Student: The target is a bacterial four-helix bundle protein: MSRLSEELRQRCKAYASGTIRLYVSLPKEREEVHILGKQLLRAGTSVAAHSREASSARSDAEFVSKLEVLLQEADEAALWMELLREDCGILLPALPILLEETGALLGIFTTIVAKVKRSDRP

The starting binder is a nanobody: QLQLVESGGGLVQAGGSLRLSCTASGSVDAMGWFRQGPGKEREFVASINWSSGRTYYVDSVKGRFTISRDNAKNTLYLQMNSLKSEDTAVYYCAAESRRRGRYTFHWGKGTRVTVSS

A model of the two together, with the target as the first chain:
């Protein structure tokens, strides 16, 4: 059994797919939107990539390390979405949906990391 | 639940003008207009950030359409000038509101605009 459930790996893949779809829909003729959109795309797809790396980890230390990168990327993706909404005026129905999912993933993986770190203590 | 009530649609000859209105029942952070022509996907037309008043337009309407707001009436407007047949669509009011840290997106029922030649 891998260190992450298939369900959670697929959820992270779906999140990356949502990030791609949002990026495609952005009005990229606006330079600030294009630049922030690229940042979002990189961060959001990295969440899925690190979920795969964490799932194949060969130690608890490696598992936590990969999940902490995943958490950093998810938090970064949230920032880019907030800026797109608040400072670029992006009004798209997919944006609040993806931002809510970002928060859910942050909560899930924060809990997993905390649980692993607690069980590592003598 | 936030309610959005549109009005102002109708039949107009090409080159003519219409003004659409949309009243929101509660606080909003941004509002805008989308439109859906026959057999097409709903597309963005214009939006306004509610606090700053900053506006955004799709290229095909720039110079012809003006989005504006009246904060006191909690009402969004779209002034449509120099109308073309390709502007024929159902126009939907849209709003984003933030409640307890969550953003929610809301649609109006739509108002039909028909531009005849």
């Amino acid at each position: 059994m891998s260190r992450l459930s298939e369900e959670l790996r697929q959820r992270c893949k779906a999140y990356a797919s949502g990030t791609i779809r949002l990026y495609v829909s952005l009005p990229k003729e606006r330079e600030e939107v294009h630049i922030l959109g690229k940042q979002l795309l990189r961060a959001g797809t990295s969440v899925a990539a690190h979920s795969r790396e964490a799932s194949s980890a060969r130690s608890d230390a490696e598992f936590v390390s990969k999940l902490e990168v995943l958490l950093q990327e998810a938090d970064e993706a949230a920032l880019w979405m907030e800026l797109l909404r608040e400072d670029c005026g992006i009004l798209l129905p997919a944006l609040p949906i993806l931002l809510e999912e970002t928060g859910a993933l942050l909560g899930i993986f924060t809990t997993i990391v905390a649980k692993v770190k607690r069980s590592d203590r003598p | 639940q936030l309610q959005l009530v549109e009005s102002g649609g109708g039949l107009v000859q090409a080159g003519g003008s219409l003004r659409l209105s949309c009243t929101a029942s509660g606080s909003v952070d941004a509002m805008g207009w989308f439109r859906q022509g026959p057999g097409k996907e709903r597309e963005f037309v214009a939006s306004i950030n509610w606090s700053s008043g900053r506006t955004y337009y799709v290229d095909s309407v720039k110079g012809r359409f003006t989005i504006s707001r009246d904060n006191a009436k909690n009402t969004l407007y779209l002034q449509m000038n120099s109308l073309k047949s390709e502007d024929t669509a159902v126009y939907y009011c849209a709003a984003e509101s933030r409640r307890r840290g969550r953003y929610t997106f809301h649609w109006g029922k739509g108002t039909r605009v028909t531009v005849s030649s």

With residues numbered sequentially along each chain, not by an antibody scheme, how does it sit?

Tutor: All structures here are computed, and binding changes reflect a model's assessment of each variant's interface, not measurements. The nanobody covers a target loop running from Gly89 to Leu92, plus the flanking helix ends. Binder Phe34, Ser47, Glu96 and Phe105 surround target Leu91, while binder Glu96, Arg98 and Arg102 form salt bridges with target Arg85, Glu86 and Glu100, respectively.

Student: What does the binder mutation Glu96Met do?

Tutor: Glu96 lies against target Arg85 and Leu91, pairing with the arginine's charge. With methionine, predicted affinity decreases sharply, and the nanobody has no reliable placement. Methionine keeps a long side chain, so the missing negative charge is the likely cause.

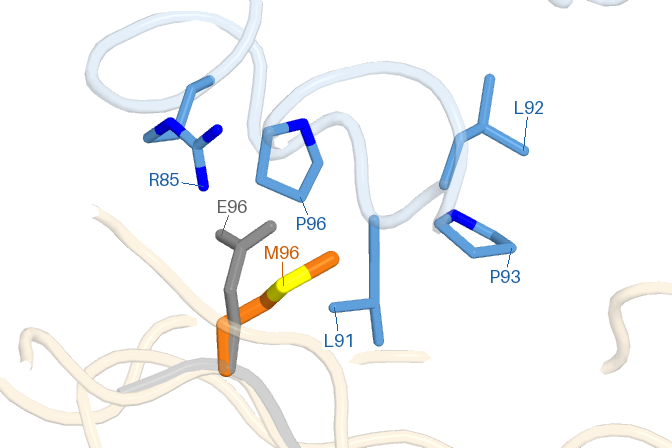
Glu96Met overlaid on the earlier pose near target Arg85 and Leu91, with the old side chain gray, the new one orange and target residues blue. Only one of the repeated predictions is pictured each time, with dashes for its possible hydrogen bonds; a bond that most other predictions lack is treated as absent in the text.

Student: And Glu96Ser?

Tutor: This replaces the same partner of target Arg85 and Leu91. The calculation strongly disfavors it and settles on no clear pose. A small, neutral hydroxyl group apparently cannot stand in for the carboxylate.

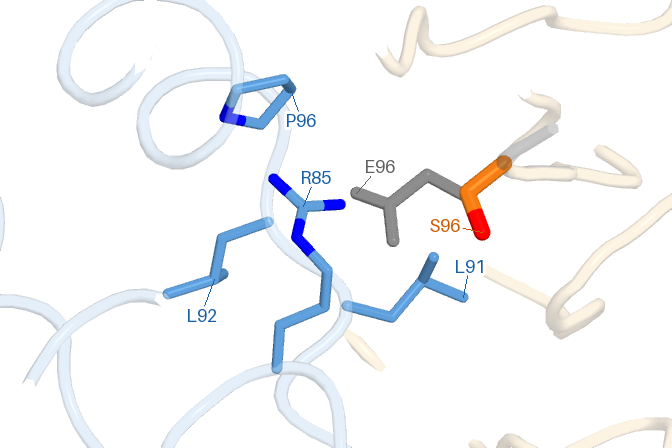
Glu96Ser overlaid on the earlier pose, beside target Arg85 and Leu91.

Student: What about Glu96Tyr + Tyr103Val?

Tutor: Both original residues touch target Arg85, and Tyr103 also hydrogen-bonds to target Glu86. The variant is a far poorer predicted binder, with uncertain geometry. It probably loses both charge pairing and aromatic packing at that arginine, though the two effects cannot be separated.

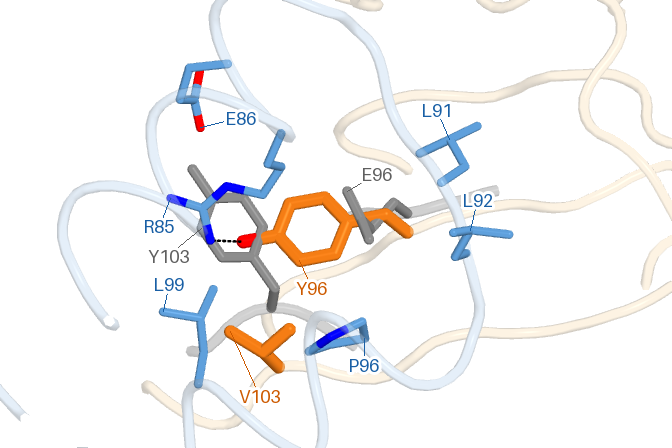
Glu96Tyr + Tyr103Val with target Arg85, Glu86 and Leu91.

Student: How does Phe105Met fare?

Tutor: Phe105 rests on target Leu91, Leu92 and Pro93. Methionine is predicted to impair binding severely, leaving no dependable pose. Being hydrophobic seems insufficient here: this patch may need a broad, rigid ring that a flexible chain cannot imitate.

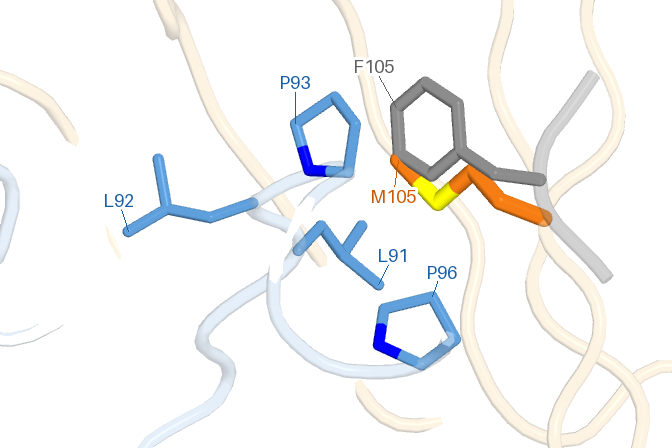
Phe105Met beside target Leu91, Leu92 and Pro93.

Student: What happens with Tyr56Trp?

Tutor: Tyr56 contacts target Arg30, Cys88 and Gly89. Predicted affinity increases, making this the current lead. Tryptophan lies along target Asp87, Cys88 and Gly89, and binder Arg54 gains a salt bridge to Asp87. Binder Tyr103 trades its hydrogen bond to target Glu86 for contact with target Pro96, and binder Asp59 no longer sits near the like-charged target Glu29. The benefit may come from this resettling as much as from the larger ring.

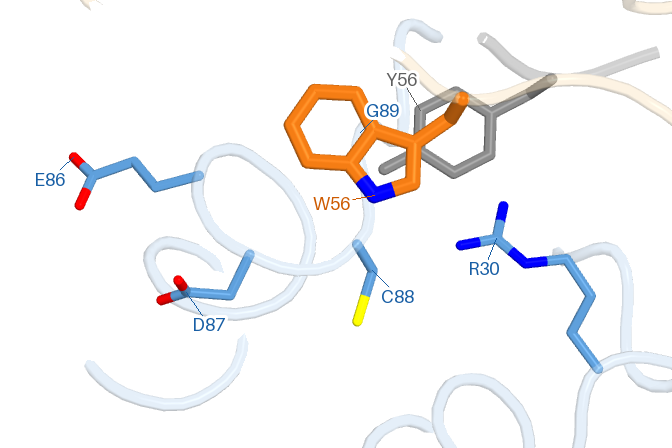
Tyr56Trp with target Arg30, Asp87, Cys88 and Gly89.

Student: On that lead, what does Ser47Thr + Ala94Val do?

Tutor: Ser47 hydrogen-bonds to the backbone of target Gly89 and touches target Leu91, which binder Ala94 only grazes. The pair is predicted to destabilize the complex greatly, and no trustworthy pose emerges. Two branched side chains might crowd the leucine, but neither is tested alone.

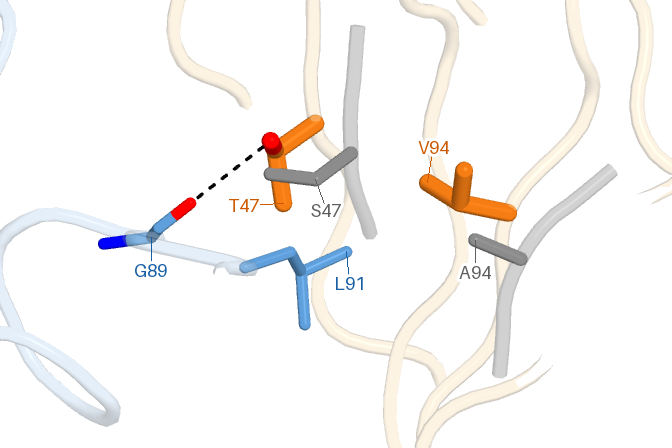
Ser47Thr + Ala94Val near target Gly89 and Leu91.

Student: And Trp56Asn + Ala94Ile?

Tutor: Trp56 covers target Asp87 through Gly89, and Ala94 just reaches target Leu91. Predicted affinity falls steeply. The new contacts are uncertain, so the lost ring, crowding by isoleucine, or both could be responsible.

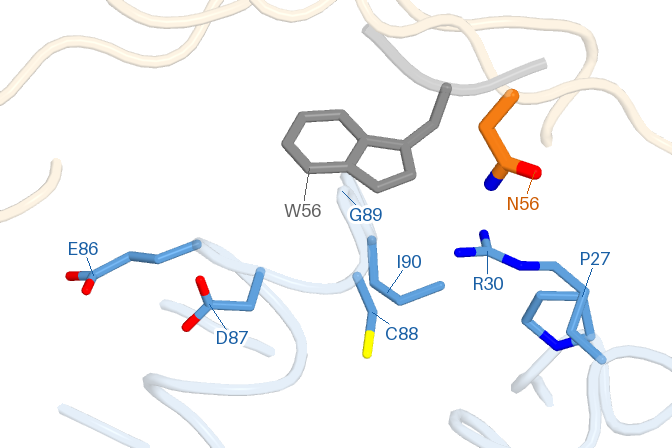
Trp56Asn with target Asp87, Cys88 and Gly89.

Student: What about Phe105Gln?

Tutor: The ring being replaced still sits on target Leu91, Leu92 and Pro93. Glutamine is heavily disfavored by the calculation, with no convincing placement. A polar amide is presumably a poor match for three nonpolar side chains.

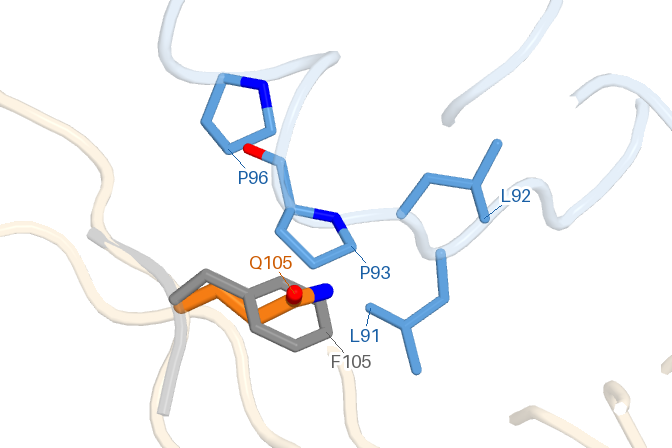
Phe105Gln overlaid on the earlier pose, near target Leu91, Leu92 and Pro93.

Student: How does the round with Trp56Ser + Arg102Asn go?

Tutor: Trp56 lies against target Asp87 through Gly89, while Arg102 pairs with target Glu100. This is a much poorer predicted binder, and its pose is unresolved. Removing a large packing surface and a charge pair could explain that, in unknown proportions.

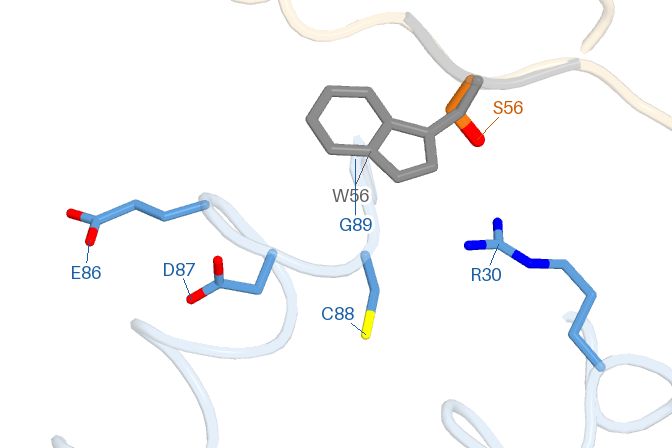
Trp56Ser overlaid on the earlier pose, by target Asp87, Cys88 and Gly89.

Student: What does Ala30Leu + Arg54Asn do?

Tutor: Binder Ala30 only brushes target Leu91, while Arg54 holds target Asp87 through a salt bridge and a hydrogen bond to its backbone. The pair is predicted to improve binding, and both join the current lead. Leu30 reaches target Arg85, Gly89 and Leu91, whereas Asn54 makes no lasting contact. Binder Ala94 now meets Leu91 as Ser47 leaves it, and hydrogen bonds involving backbone link binder Asn49 to target Glu86 and binder Tyr103 to target Glu100. Leucine's extra packing plausibly outweighs the lost bridge, but neither mutation is isolated.

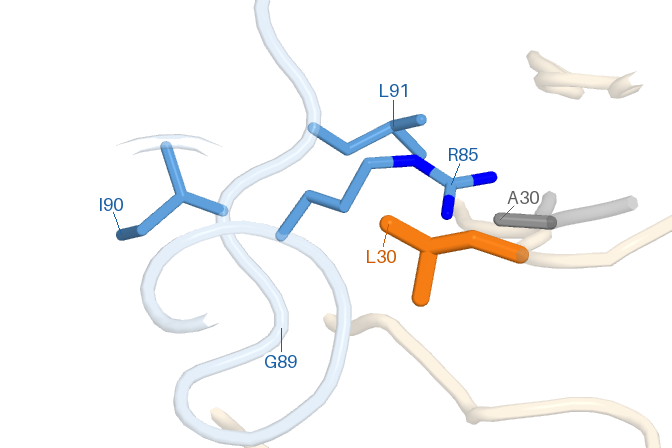
Ala30Leu with target Arg85, Gly89 and Leu91.

Student: And Trp56Arg + Ala94Asp?

Tutor: Trp56 now touches target Arg30 as well as Asp87 through Gly89, and Ala94 contacts target Leu91. Predicted affinity decreases greatly, without a credible pose. The new arginine might repel target Arg30, and burying aspartate against a leucine is usually costly.

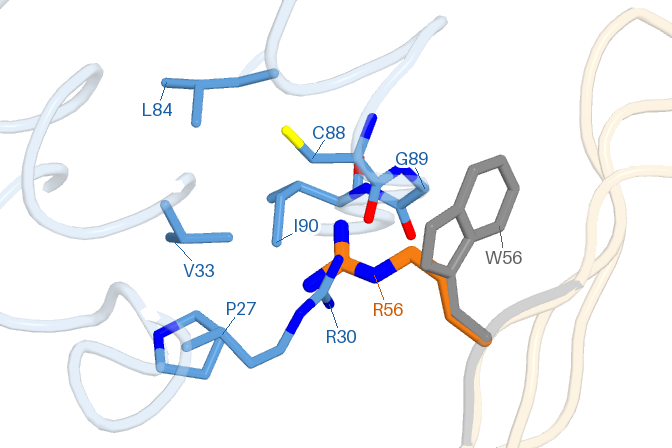
Trp56Arg overlaid on the earlier pose, near target Arg30, Cys88 and Gly89.

Student: What about Leu30Asn + Trp56Ser?

Tutor: Leu30 contacts target Arg85, Gly89 and Leu91, and Trp56 spans target Arg30 and Asp87 through Gly89. The calculation disfavors the pair. Asn30 hydrogen-bonds to the Arg85 backbone and keeps Gly89 but loses Leu91, while Ser56 scarcely reaches target Arg30. Binder Ser47 and Glu96 pick up Leu91 as Ala94 lets go, but the new contacts apparently cannot repay the lost packing.

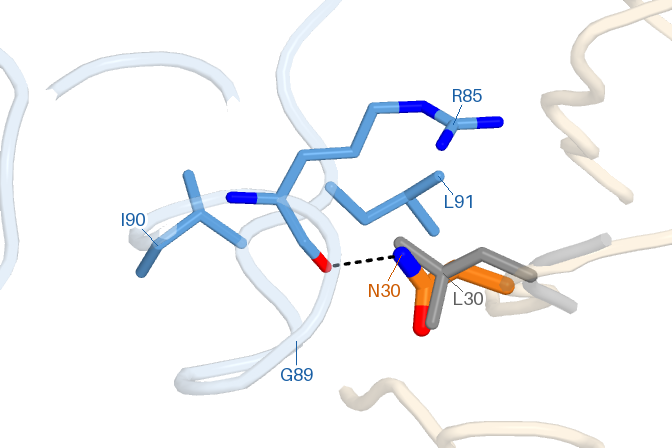
Leu30Asn beside target Arg85, Gly89 and Leu91.

Student: How does Phe105Glu fare?

Tutor: In this lead, Phe105 covers target Leu91, Leu92, Pro93 and Pro96. Glutamate is predicted to destabilize the complex severely, and its placement is unreliable. The carboxylate would probably have to shed water without finding a positive partner.

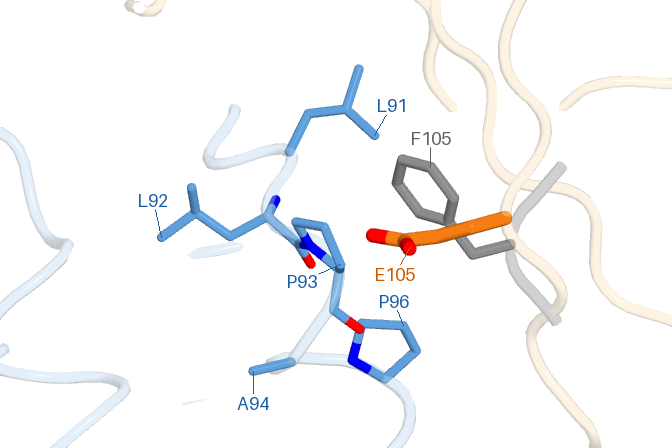
Phe105Glu with target Leu91, Leu92, Pro93 and Pro96.

Student: And Trp56His?

Tutor: Tryptophan contacts target Arg30, Asp87, Cys88 and Gly89. Histidine makes a poorer predicted binder. It touches and hydrogen-bonds to Arg30 and Cys88, bonding to the latter's backbone, but gives up Asp87 and Gly89. The smaller ring's reduced coverage seems to matter more than its added hydrogen bonds.

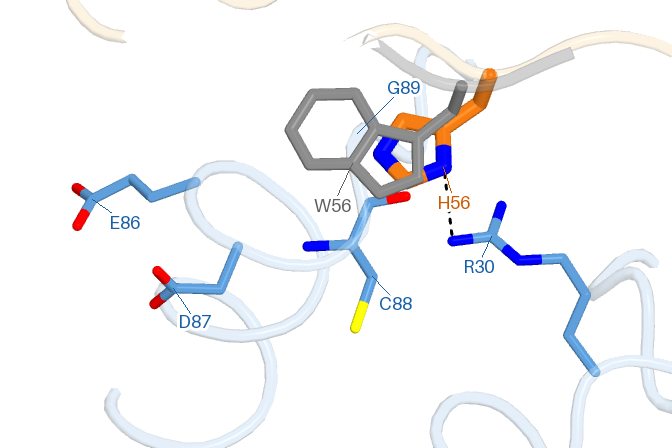
Trp56His near target Arg30, Asp87, Cys88 and Gly89.

Student: What does Phe105Gln do on the current lead?

Tutor: It replaces the ring lying across target Leu91, Leu92, Pro93 and Pro96. Again, predicted affinity drops sharply. This time there are contacts to examine: glutamine hydrogen-bonds to the Leu91 backbone but packs only against Pro96. Binder Ala94 also loses Leu91, and binder Tyr103 loses its bond to target Glu100. One hydrogen bond appears to be poor compensation for broad nonpolar contact.

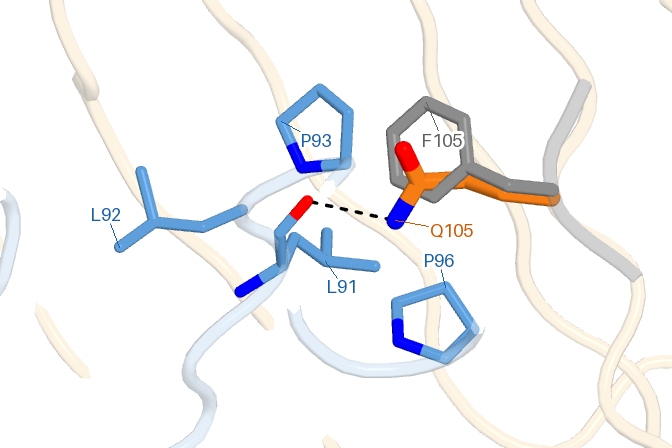
Phe105Gln beside target Leu91, Leu92, Pro93 and Pro96.

Student: What about Trp56Ile?

Tutor: The original ring meets target Arg30 and Asp87 through Gly89. Isoleucine is strongly disfavored by the calculation. It touches target Pro27, Arg30 and Ile90, while binder Phe34 picks up target Leu92 and Pro93, and binder Ala94 loses Leu91. This suggests that the nanobody shifts when a branched side chain replaces the flat ring.

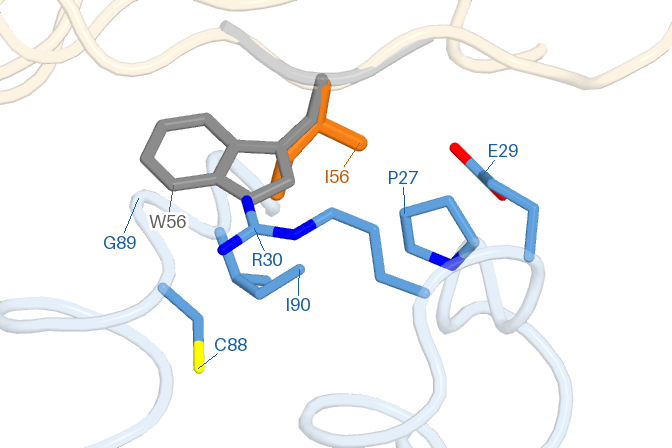
Trp56Ile with the old binder overlaid on the new pose, near target Pro27, Arg30 and Ile90.

Student: And Glu96Asp?

Tutor: Binder Glu96 forms its salt bridge with target Arg85 and here also touches target Pro96. Aspartate is predicted to stabilize the complex, giving a new current lead. It keeps the bridge and contacts target Leu91 instead of Pro96. Unlike methionine, serine or tyrosine, it preserves the charge, and its shorter reach may suit this lead better.

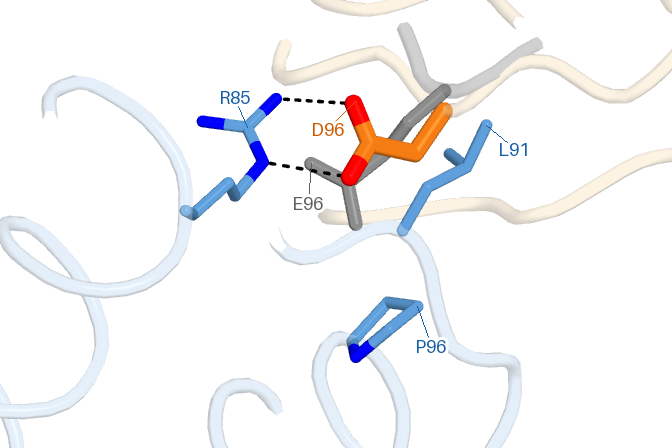
Glu96Asp with target Arg85, Leu91 and Pro96.

Student: What happens with Trp56Tyr?

Tutor: Trp56 now lies along target Asp87, Cys88 and Gly89. Predicted affinity is essentially unchanged, so the current lead keeps tryptophan. Tyrosine covers Cys88 and Gly89 and hydrogen-bonds to the Asp87 backbone. Either large ring seems adequate here, and tryptophan's earlier advantage may depend on its surroundings, such as the since-replaced binder Arg54.

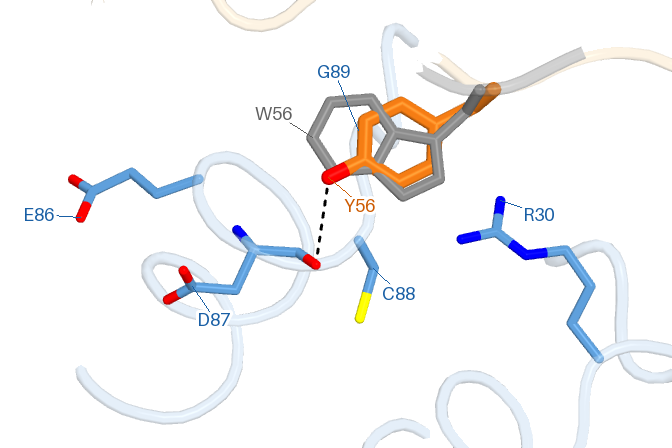
Trp56Tyr beside target Asp87, Cys88 and Gly89.

Student: Which design comes out best overall?

Tutor: The one carrying Ala30Leu + Arg54Asn + Tyr56Trp + Glu96Asp. It is a far better predicted binder than the start, with a confidently modelled interface.

Its sequence is: QLQLVESGGGLVQAGGSLRLSCTASGSVDLMGWFRQGPGKEREFVASINWSSGNTWYVDSVKGRFTISRDNAKNTLYLQMNSLKSEDTAVYYCAADSRRRGRYTFHWGKGTRVTVSS

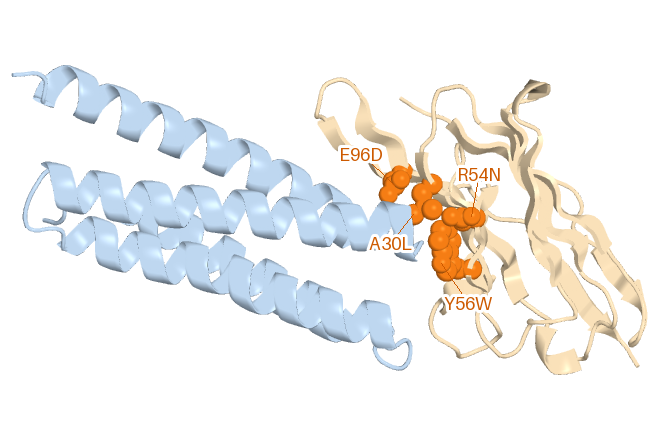
The final complex, with the target pale blue, the binder pale orange and side chains that differ from the start as orange spheres.

Student: So what does this target want from a binder?

Tutor: The predictions favor a largely nonpolar enclosure for target Leu91, formed by binder Leu30, Phe34, Ala94 and Phe105. Phenylalanine is strongly preferred at 105, where it also covers target Leu92, Pro93 and Pro96. They favor a negative charge at binder position 96 facing target Arg85, with aspartate ahead of glutamate, and a large aromatic ring at 56, tryptophan or tyrosine, along target Asp87 through Gly89.

They argue against neutral residues at 96, flexible or polar ones at 105, and smaller or branched ones at 56. Leucine at 30 and small residues at 47 and 94 also look preferable, though that evidence comes only from paired mutations. Around this loop, the predictions favor keeping broad packing over exchanging it for a hydrogen bond or two.